# Reading a minibinder interface with acetylornithine deacetylase

The target is acetylornithine deacetylase from Gammaproteobacteria, possibly just one domain of it. The binding site combines strands, a largely hydrophobic helix face and the adjoining loops.

Target sequence: MKNNLPPFIEIYRALIATPSISATEEALDQSNASLITLLADWFASLGFKVEVQPVPGTRNKFNLLASTGHGAGGLLLAGHTDTVPFDDGRWTRDPFTLTEHDNKLYGLGTADMKGFFAFILDALRDVDVTTLKKPLYILATRR

Starting 70-residue minibinder: MVYVRYDADRDLVIEGYEEFFGSGDNPFPIYASAEHYEEIKNYIILLILNSDDPEEAYEELLEKIEEDRQ

In silico complex, binder last:
């Protein structure tokens, strides 16, 4: 287990606390650079090769590919890093602070889909990826 | 969201996770269920540990989810 991978809930909290809104209105639209940096550092700490590529035609938006293993085929787990804008009228809690109440995790992107990366990272802390017979890829995208 | 694609070599590409781990009818999801997060983690582990046959891993995942929702 790598020492610099936080507990599951702290991974989740850090992802929610890192805004990554995607919107057609430029004033609302945000870079995902800080989120990609978190993911890059965490996957690298698990022994993955990490590649970060600018999204063509953008200045501050990035895709990340984390990979391990060799050969053809394998499993690709892919998800997007951006969230929709929040509606102030519907959010009674800070959308960028993860809170747990009545077995629910509140925060912008908890379900769609920052949590996916938290579950992947938590699962991988206990898996020796060098025992996998085919490559494993994690793709984190910006739309 | 989870999107599954077959390629010509029967390798699966799973994109995100699908709303069937939670409600698919919420147009503005402000929360995720914490009640089942250990099960969701175990589903991800199932996929990873069986990645030498991703199509079978996905089929086993669907069967496991069906069992858990009974």
């Amino acid at each position: 287990m790598k020492n610099n991978l936080p507990p599951f809930i702290e991974i989740y909290r850090a992802l929610i606390a890192t805004p990554s809104i995607s919107a057609t209105e430029e004033a609302l639209d945000q870079s995902n650079a800080s989120l990609i940096t978190l993911l890059a550092d965490w996957f690298a700490s698990l022994g993955f090769k990490v590649e970060v590529q600018p999204v063509p035609g953008t200045r501050n938006k990035f895709n990340l590919l984390a990979s391990t293993g060799h050969g053809a085929g394998g499993l690709l787990l892919a998800g997007h890093t951006d969230t929709v804008p929040f509606d102030d009228g519907r959010w009674t809690r800070d959308p960028f602070t993860l809170t747990e109440h009545d077995n629910k995790l509140y925060g912008l992107g908890t379900a769609d889909m920052k949590g996916f990366f938290a579950f992947i990272l938590d699962a991988l802390r206990d898996v020796d990826v060098t025992t996998l017979k085919k490559p494993l890829y994690i793709l984190a995208t910006r739309r | 969201m989870v999107y599954v694609r077959y390629d010509a070599d029967r390798d699966l590409v799973i994109e995100g996770y699908e709303e069937f781990f939670g409600s698919g009818d919420n147009p503005f999801p402000i929360y995720a269920s914490a009640e089942h997060y250990e099960e969701i983690k175990n589903y991800i582990i199932l996929l990873i540990l069986n990645s030498d046959d991703p199509e079978e891993a996905y089929e086993e995942l669907l069967e496991k989810i069906e069992e858990d929702r009974q």

All structures here are computer models, and every effect on binding is predicted from them rather than measured. Each step modifies the incumbent, the best design so far. Substituted residues belong to the binder, and their contact partners to the target.

## 1. Tyr17→Met and Ser51→Trp

Two binder loop residues, Tyr17 and Ser51, rest against target Phe116 and Leu75, respectively. What follows if they become methionine and tryptophan?

Prediction: Predicted binding is greatly reduced. No reliable pose emerges, so contacts cannot explain the loss.

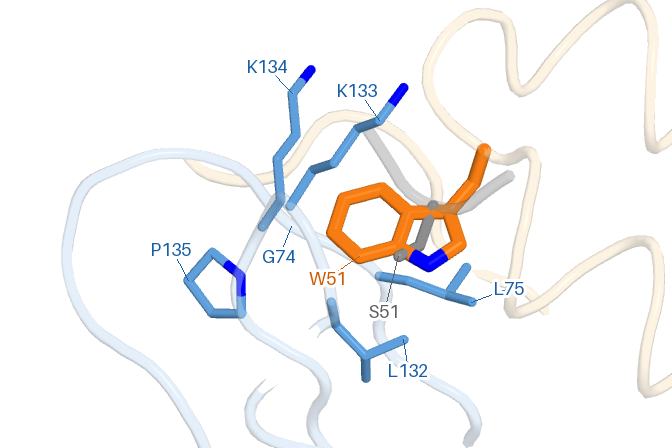
Ser51→Trp, with the old side chain gray, the new one orange, and target residues including Leu75 and Lys134 blue. Here and below, any dashes link polar atoms that lie close in one sampled model; the discussion ignores those that don't recur across predictions.

## 2. Ala34→Leu

Loop residue Ala34 touches target Asn103 and Leu105, with a backbone hydrogen bond to Asn103. How does leucine fare?

Prediction: It is expected to enhance affinity and joins the incumbent. Leu34 keeps the same partners, perhaps burying more nonpolar surface against them.

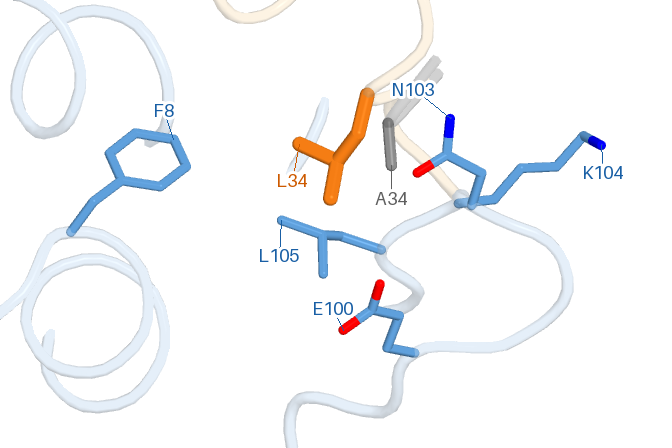
Ala34→Leu beside target Phe8, Asn103 and Leu105.

## 3. Gly16→Asp and Ile45→Thr

Gly16, in the binder's second strand, grazes target Ala78 and Met113; Ile45, in its first helix, meets Ala123. What do two polar replacements do?

Prediction: The variant is predicted to bind worse. Asp16 lies near target Asp112, suggesting charge repulsion, while Thr45 scarcely reaches Ala123. Either could contribute.

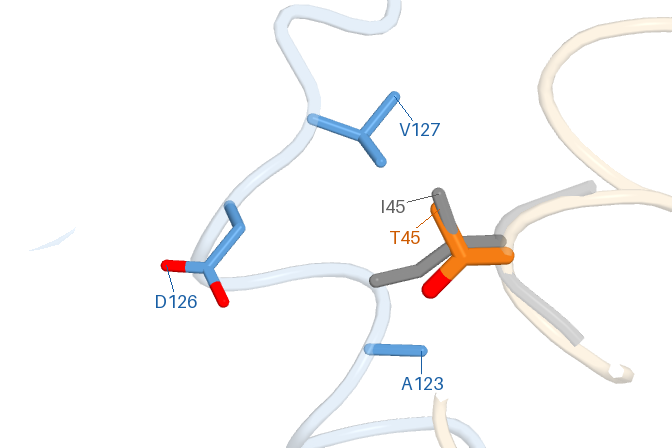
Ile45→Thr near target Ala123, Asp126 and Val127.

## 4. Glu15→Met

Strand residue Glu15 makes only glancing contact with target Ala78. What changes with methionine?

Prediction: Predicted binding is greatly improved, and Met15 is carried forward. Its backbone hydrogen-bonds to target Leu76 and Ala78, while its side chain lies against Leu77 and Phe116. This nonpolar patch probably suits a flexible hydrophobic chain better than a carboxylate.

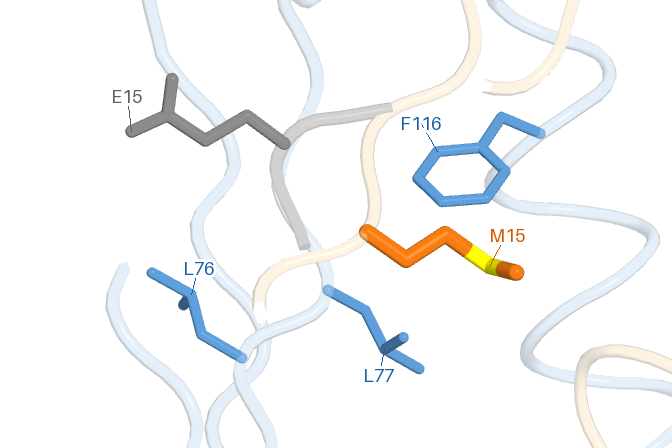
Glu15→Met by target Leu76, Leu77 and Phe116, with the old binder overlaid on the new pose.

## 5. Glu19→Arg and Ile30→Tyr

Loop residue Glu19 has no lasting partner; strand residue Ile30 touches target Trp91 and Tyr106 and pairs with the Gly107 backbone. Do arginine and tyrosine matter here?

Prediction: Predicted binding is essentially unchanged, so the incumbent stays. Arg19 approaches the similarly charged target Arg143 and Tyr30 loses Tyr106, at no evident net cost.

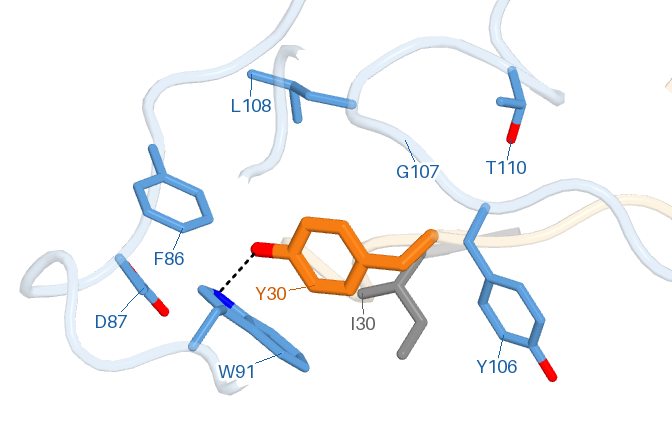
Ile30→Tyr among target Trp91, Tyr106 and Gly107.

## 6. Val13→Ile and Met15→Gly

Along the binder's second strand, Val13 contacts target Leu75, and Met15 contacts Leu77 and Phe116. What if the first grows and the second loses its side chain?

Prediction: The result is expected to be a weaker binder. Both positions retain their backbone bonds, and Ile13 still meets Leu75, making the lost methionine packing the likelier cause.

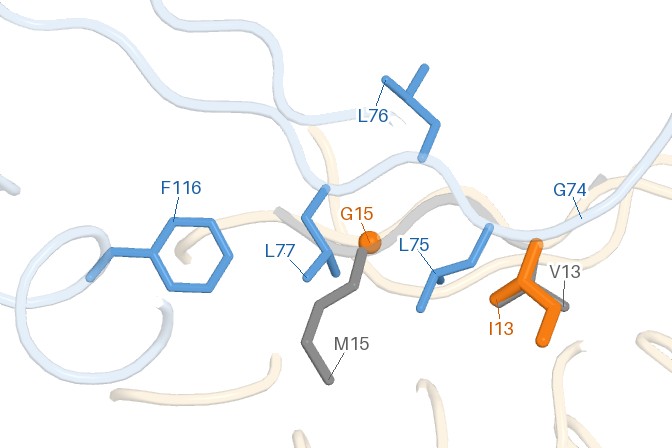
Met15→Gly and Val13→Ile against target Leu75, Leu77 and Phe116.

## 7. Ala32→Leu

Loop residue Ala32 touches target Thr110 and Ala111, and its backbone hydrogen-bonds to Leu105 and Thr110. What does a longer side chain do?

Prediction: Leucine is predicted to be harmless, but is not adopted. It reaches target Phe119 and loses the Thr110 hydrogen bond, changes that may cancel.

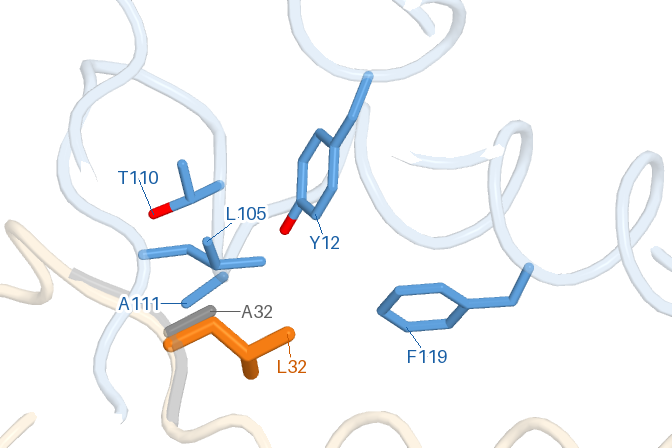
Ala32→Leu near target Thr110, Ala111 and Phe119.

## 8. Val13→Asn and Ala32→Val

Val13 leans on target Leu75, and Ala32 on Thr110 and Ala111. How do asparagine and valine compare?

Prediction: Together they are predicted to be very harmful. Asn13 loses Leu75, Val32 loses the Thr110 hydrogen bond, and binder Asp11 loses its salt bridge to target Lys134. A polar group at position 13 may loosen that end of the strand, though its effect is not isolated.

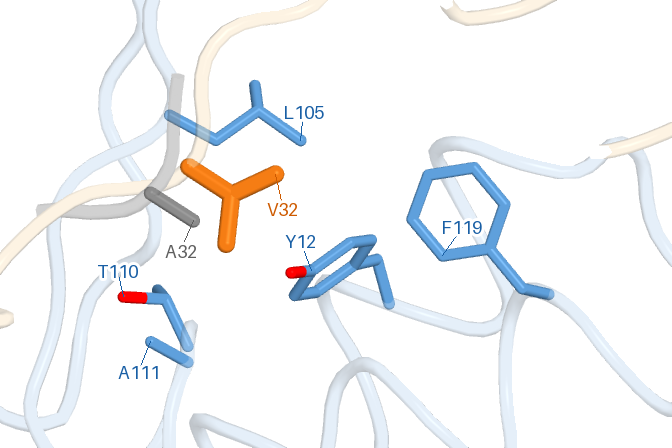
Ala32→Val beside target Leu105, Thr110 and Ala111.

## 9. Tyr17→Met and Ser51→Asn

Tyr17 now contacts target Met113 and Phe116, while Ser51 skims the surface around Leu75 and Lys134. What comes of methionine and asparagine?

Prediction: Expected affinity stays about level, and neither is kept. Met17 retains both partners; Asn51 bonds to the target backbone at Lys134 and Pro135, while other contacts lapse. This hints that bulky Trp51 was the problem in step 1, although the incumbent differed.

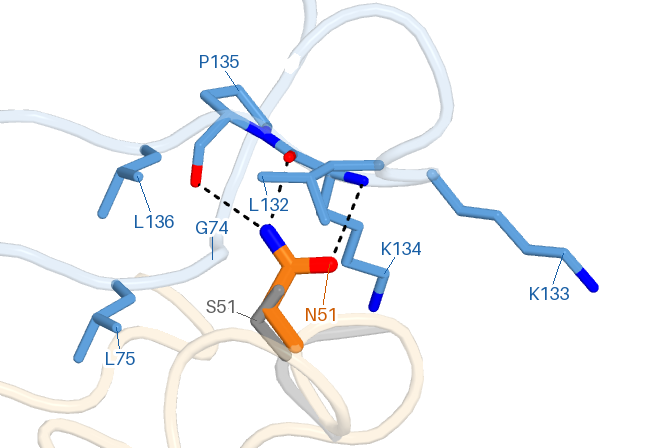
Ser51→Asn near target Leu75, Lys134 and Pro135.

## 10. Ile14→Val and Phe28→Leu

These strand residues touch target Leu76 and Val84, respectively. What is the effect of trimming both?

Prediction: Predicted binding is about the same, leaving the incumbent in place. Both contacts survive, so smaller hydrophobic groups apparently suffice.

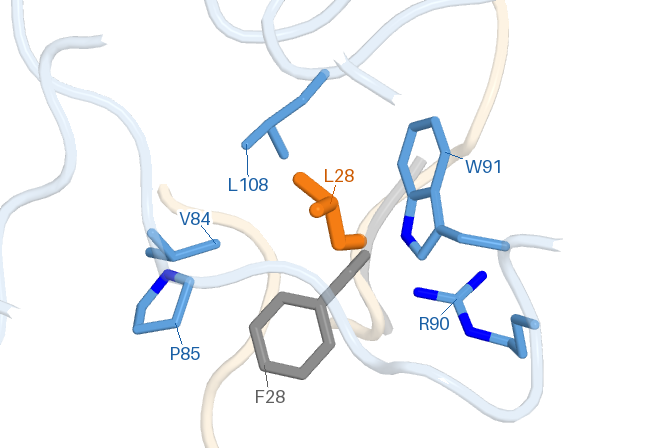
Phe28→Leu beside target Val84, Arg90 and Trp91.

## 11. Tyr17→Gly and Leu34→Pro

Tyr17 covers target Met113 and Phe116; Leu34 contacts Asn103 and Leu105. How do glycine and proline behave in these loops?

Prediction: The pair is predicted to be helpful, and both enter the incumbent. Gly17 forms a backbone bond with target Ala78, and binder Phe20 settles against target Gly79, Leu139 and Thr141. Pro34 has no stable partner, and binder residues 28–30 shed contacts. The rearrangement may explain the gain, but neither substitution can be credited alone.

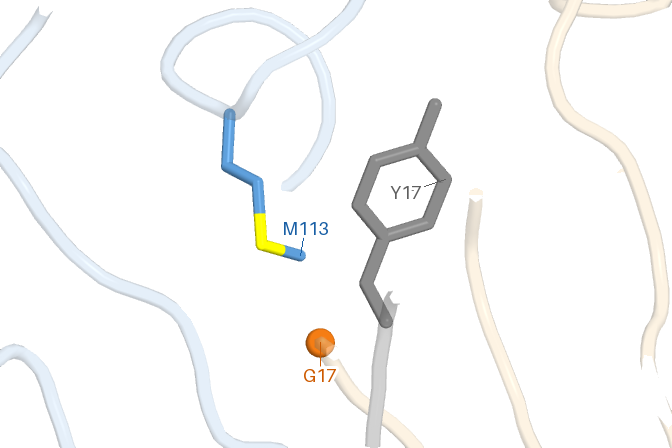
Tyr17→Gly near target Met113, with the old binder overlaid on the new pose.

## 12. Val13→Ser and Ile44→Trp

Val13 touches target Leu75, while helical Ile44 nestles among Phe116, Phe119 and Ile120. What happens with serine and tryptophan?

Prediction: This is expected to be a far weaker binder. With no dependable pose, lost packing at position 13 and crowding at 44 remain conjectures.

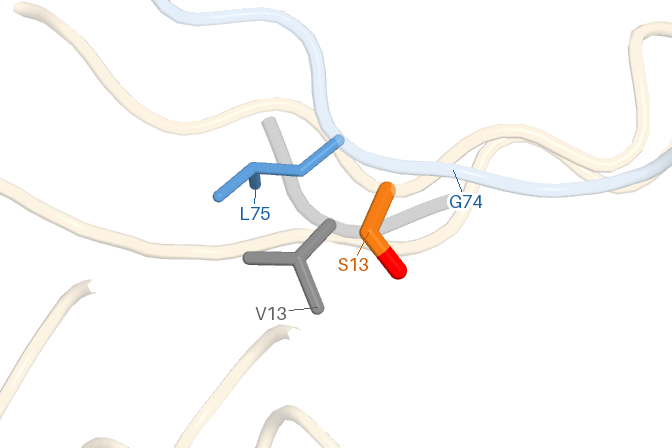
Val13→Ser beside target Gly74 and Leu75.

## 13. Tyr37→Lys and Asp52→Leu

Helical Tyr37 contacts target Leu105, Thr110, Ala111 and Phe119, hydrogen-bonding to Thr110 and Ala111. Loop residue Asp52 bonds to the Lys133 backbone. What do lysine and leucine bring?

Prediction: Predicted binding is sharply reduced. The pose shifts, and Lys37 retains only Phe119. Leu52 gains partners, including target Leu75 and Leu132, but apparently cannot offset losses that include binder Asp11's salt bridge.

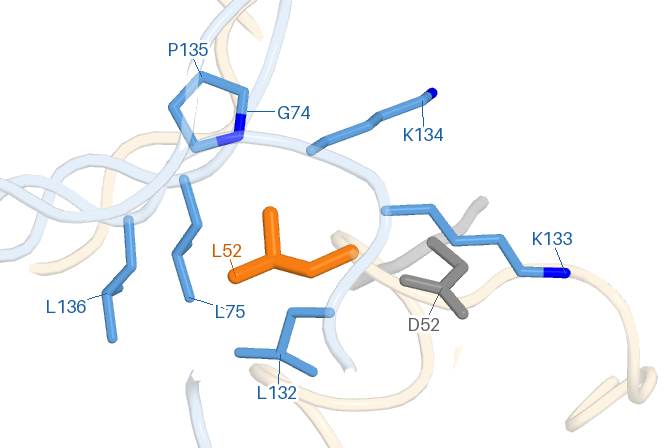
Asp52→Leu among target Leu75, Leu132, Lys133 and Lys134.

## 14. Asp11→Leu

Strand residue Asp11 pairs with the backbone of target Gly74 and forms a salt bridge with Lys134. How does a nonpolar residue of similar size perform?

Prediction: It is expected to reduce affinity greatly. The binder adopts a different pose in which Leu11 has no steady contact, suggesting that the charge pair helps position the strand.

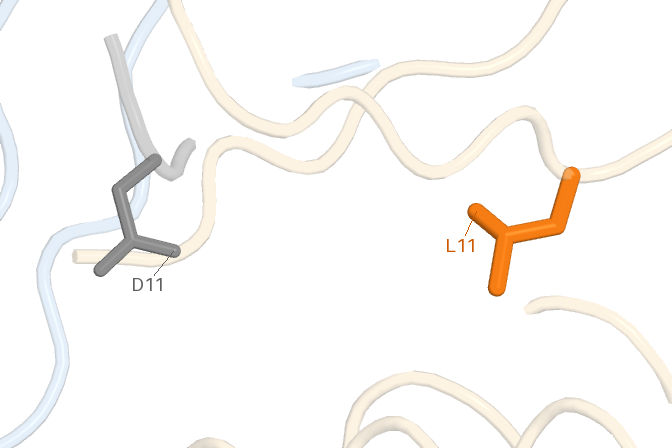
Asp11→Leu, with the old binder overlaid on the new pose and no target residue near enough to draw.

## 15. Met15→Tyr

Met15 sits against target Leu77 and Phe116. What does an aromatic ring do there?

Prediction: The variant is predicted to bind worse. Tyr15 keeps those partners, but the pose shifts, and binder Gly17 and Phe20 lose target Ala78. The wider, stiffer side chain probably displaces the adjoining loop.

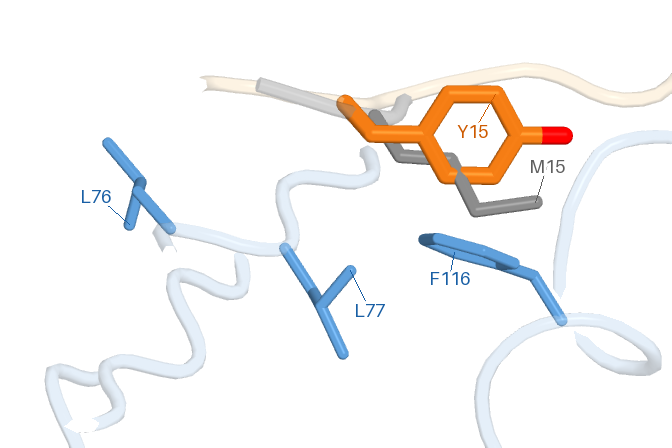
Met15→Tyr against target Leu76, Leu77 and Phe116.

## 16. Tyr37→Thr

Tyr37 spans target Leu105 and Phe119 while hydrogen-bonding to Thr110 and Ala111. How does a smaller hydroxyl-bearing residue compare?

Prediction: Threonine is predicted to be harmful. It touches target Phe8 and Phe119 but makes neither hydrogen bond, presumably because it lacks the reach.

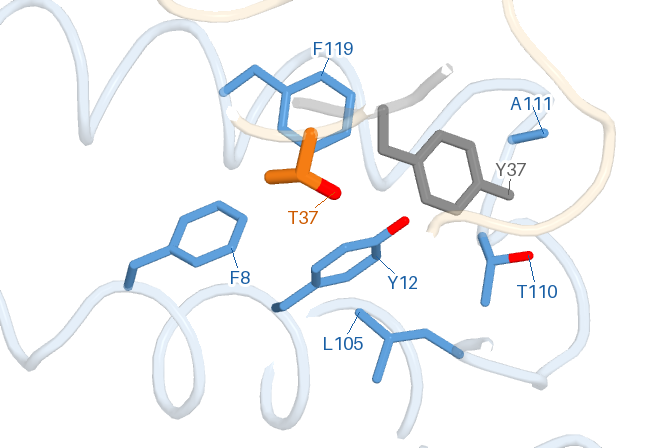
Tyr37→Thr near target Phe8, Thr110, Ala111 and Phe119.

## 17. Leu12→Glu and Val13→Ile

Strand residue Leu12 lies across target Gly74, Leu75 and Leu76, with Val13 also on Leu75. What follows from glutamate and isoleucine?

Prediction: Predicted binding is much reduced, and no trustworthy pose results. Ile13 kept its contacts in step 6, so a charge on this nonpolar surface is the likelier cause.

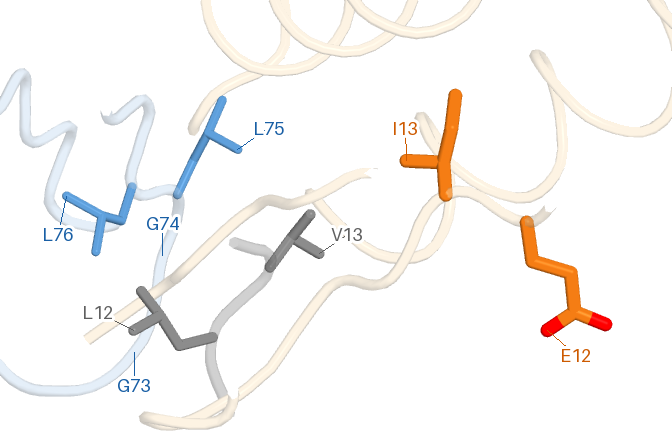
Leu12→Glu and Val13→Ile along target Gly73 to Leu76, with the variant overlaid on the earlier pose.

## 18. Pro34→Met and Pro54→Gln

Pro34 has no regular partner, whereas Pro54, in the binder's second helix, touches target Gly74 and Lys134. What if both prolines are replaced?

Prediction: The design is predicted to bind far worse. Met34 gains contacts, including target Leu105 and Phe119, but Gln54 disengages, the pose shifts, and binder Arg10 and Asp11 lose their bonds to the target. Those losses plausibly outweigh the new packing.

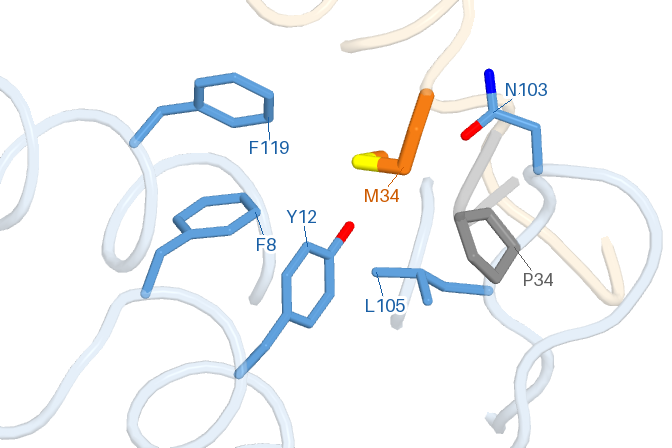
Pro34→Met near target Phe8, Asn103, Leu105 and Phe119, with the old binder overlaid on the new pose.

## The resulting design

The best design is the incumbent from step 11, carrying Glu15→Met, Tyr17→Gly and Ala34→Pro (by way of leucine). It has a confidently modelled interface and is predicted to bind far better than the start.

Final sequence: MVYVRYDADRDLVIMGGEEFFGSGDNPFPIYASPEHYEEIKNYIILLILNSDDPEEAYEELLEKIEEDRQ

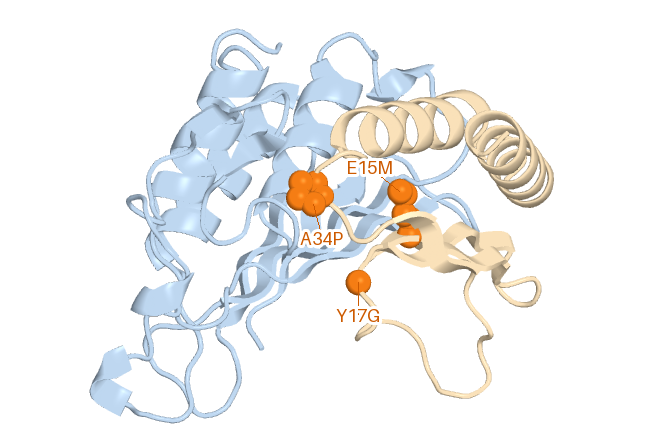
The final complex, with the target pale blue, the binder pale orange and side chains that differ from the start as orange spheres.

## What this target wants

The predictions favor a binder whose residues 10–17 pair, backbone to backbone, with target Gly73 to Ala78. They prefer aspartate at binder position 11 facing target Lys134, hydrophobic side chains at 12–14, and methionine at 15 over glutamate or tyrosine. Gly17 and Pro34 are favored as a pair, with binder Phe20 extending the interface.

On the binder's first helix, the models favor Tyr37 for both packing and hydrogen bonds. Ile40, Ile44, Ile45 and Ile48 cover the target's nonpolar helix face, and Lys41 pairs with target Asp122. Binder Asp52 and Pro54 meet the target's Lys133–Lys134 loop.

The predictions argue against removing Asp11's charge or shortening Tyr37. Less certainly, since the evidence comes from paired substitutions, they disfavor polar residues at 12 or 13, an acid at 16, and tryptophan at 44 or 51. Extra local contacts are not expected to pay when they disturb the strand pairing.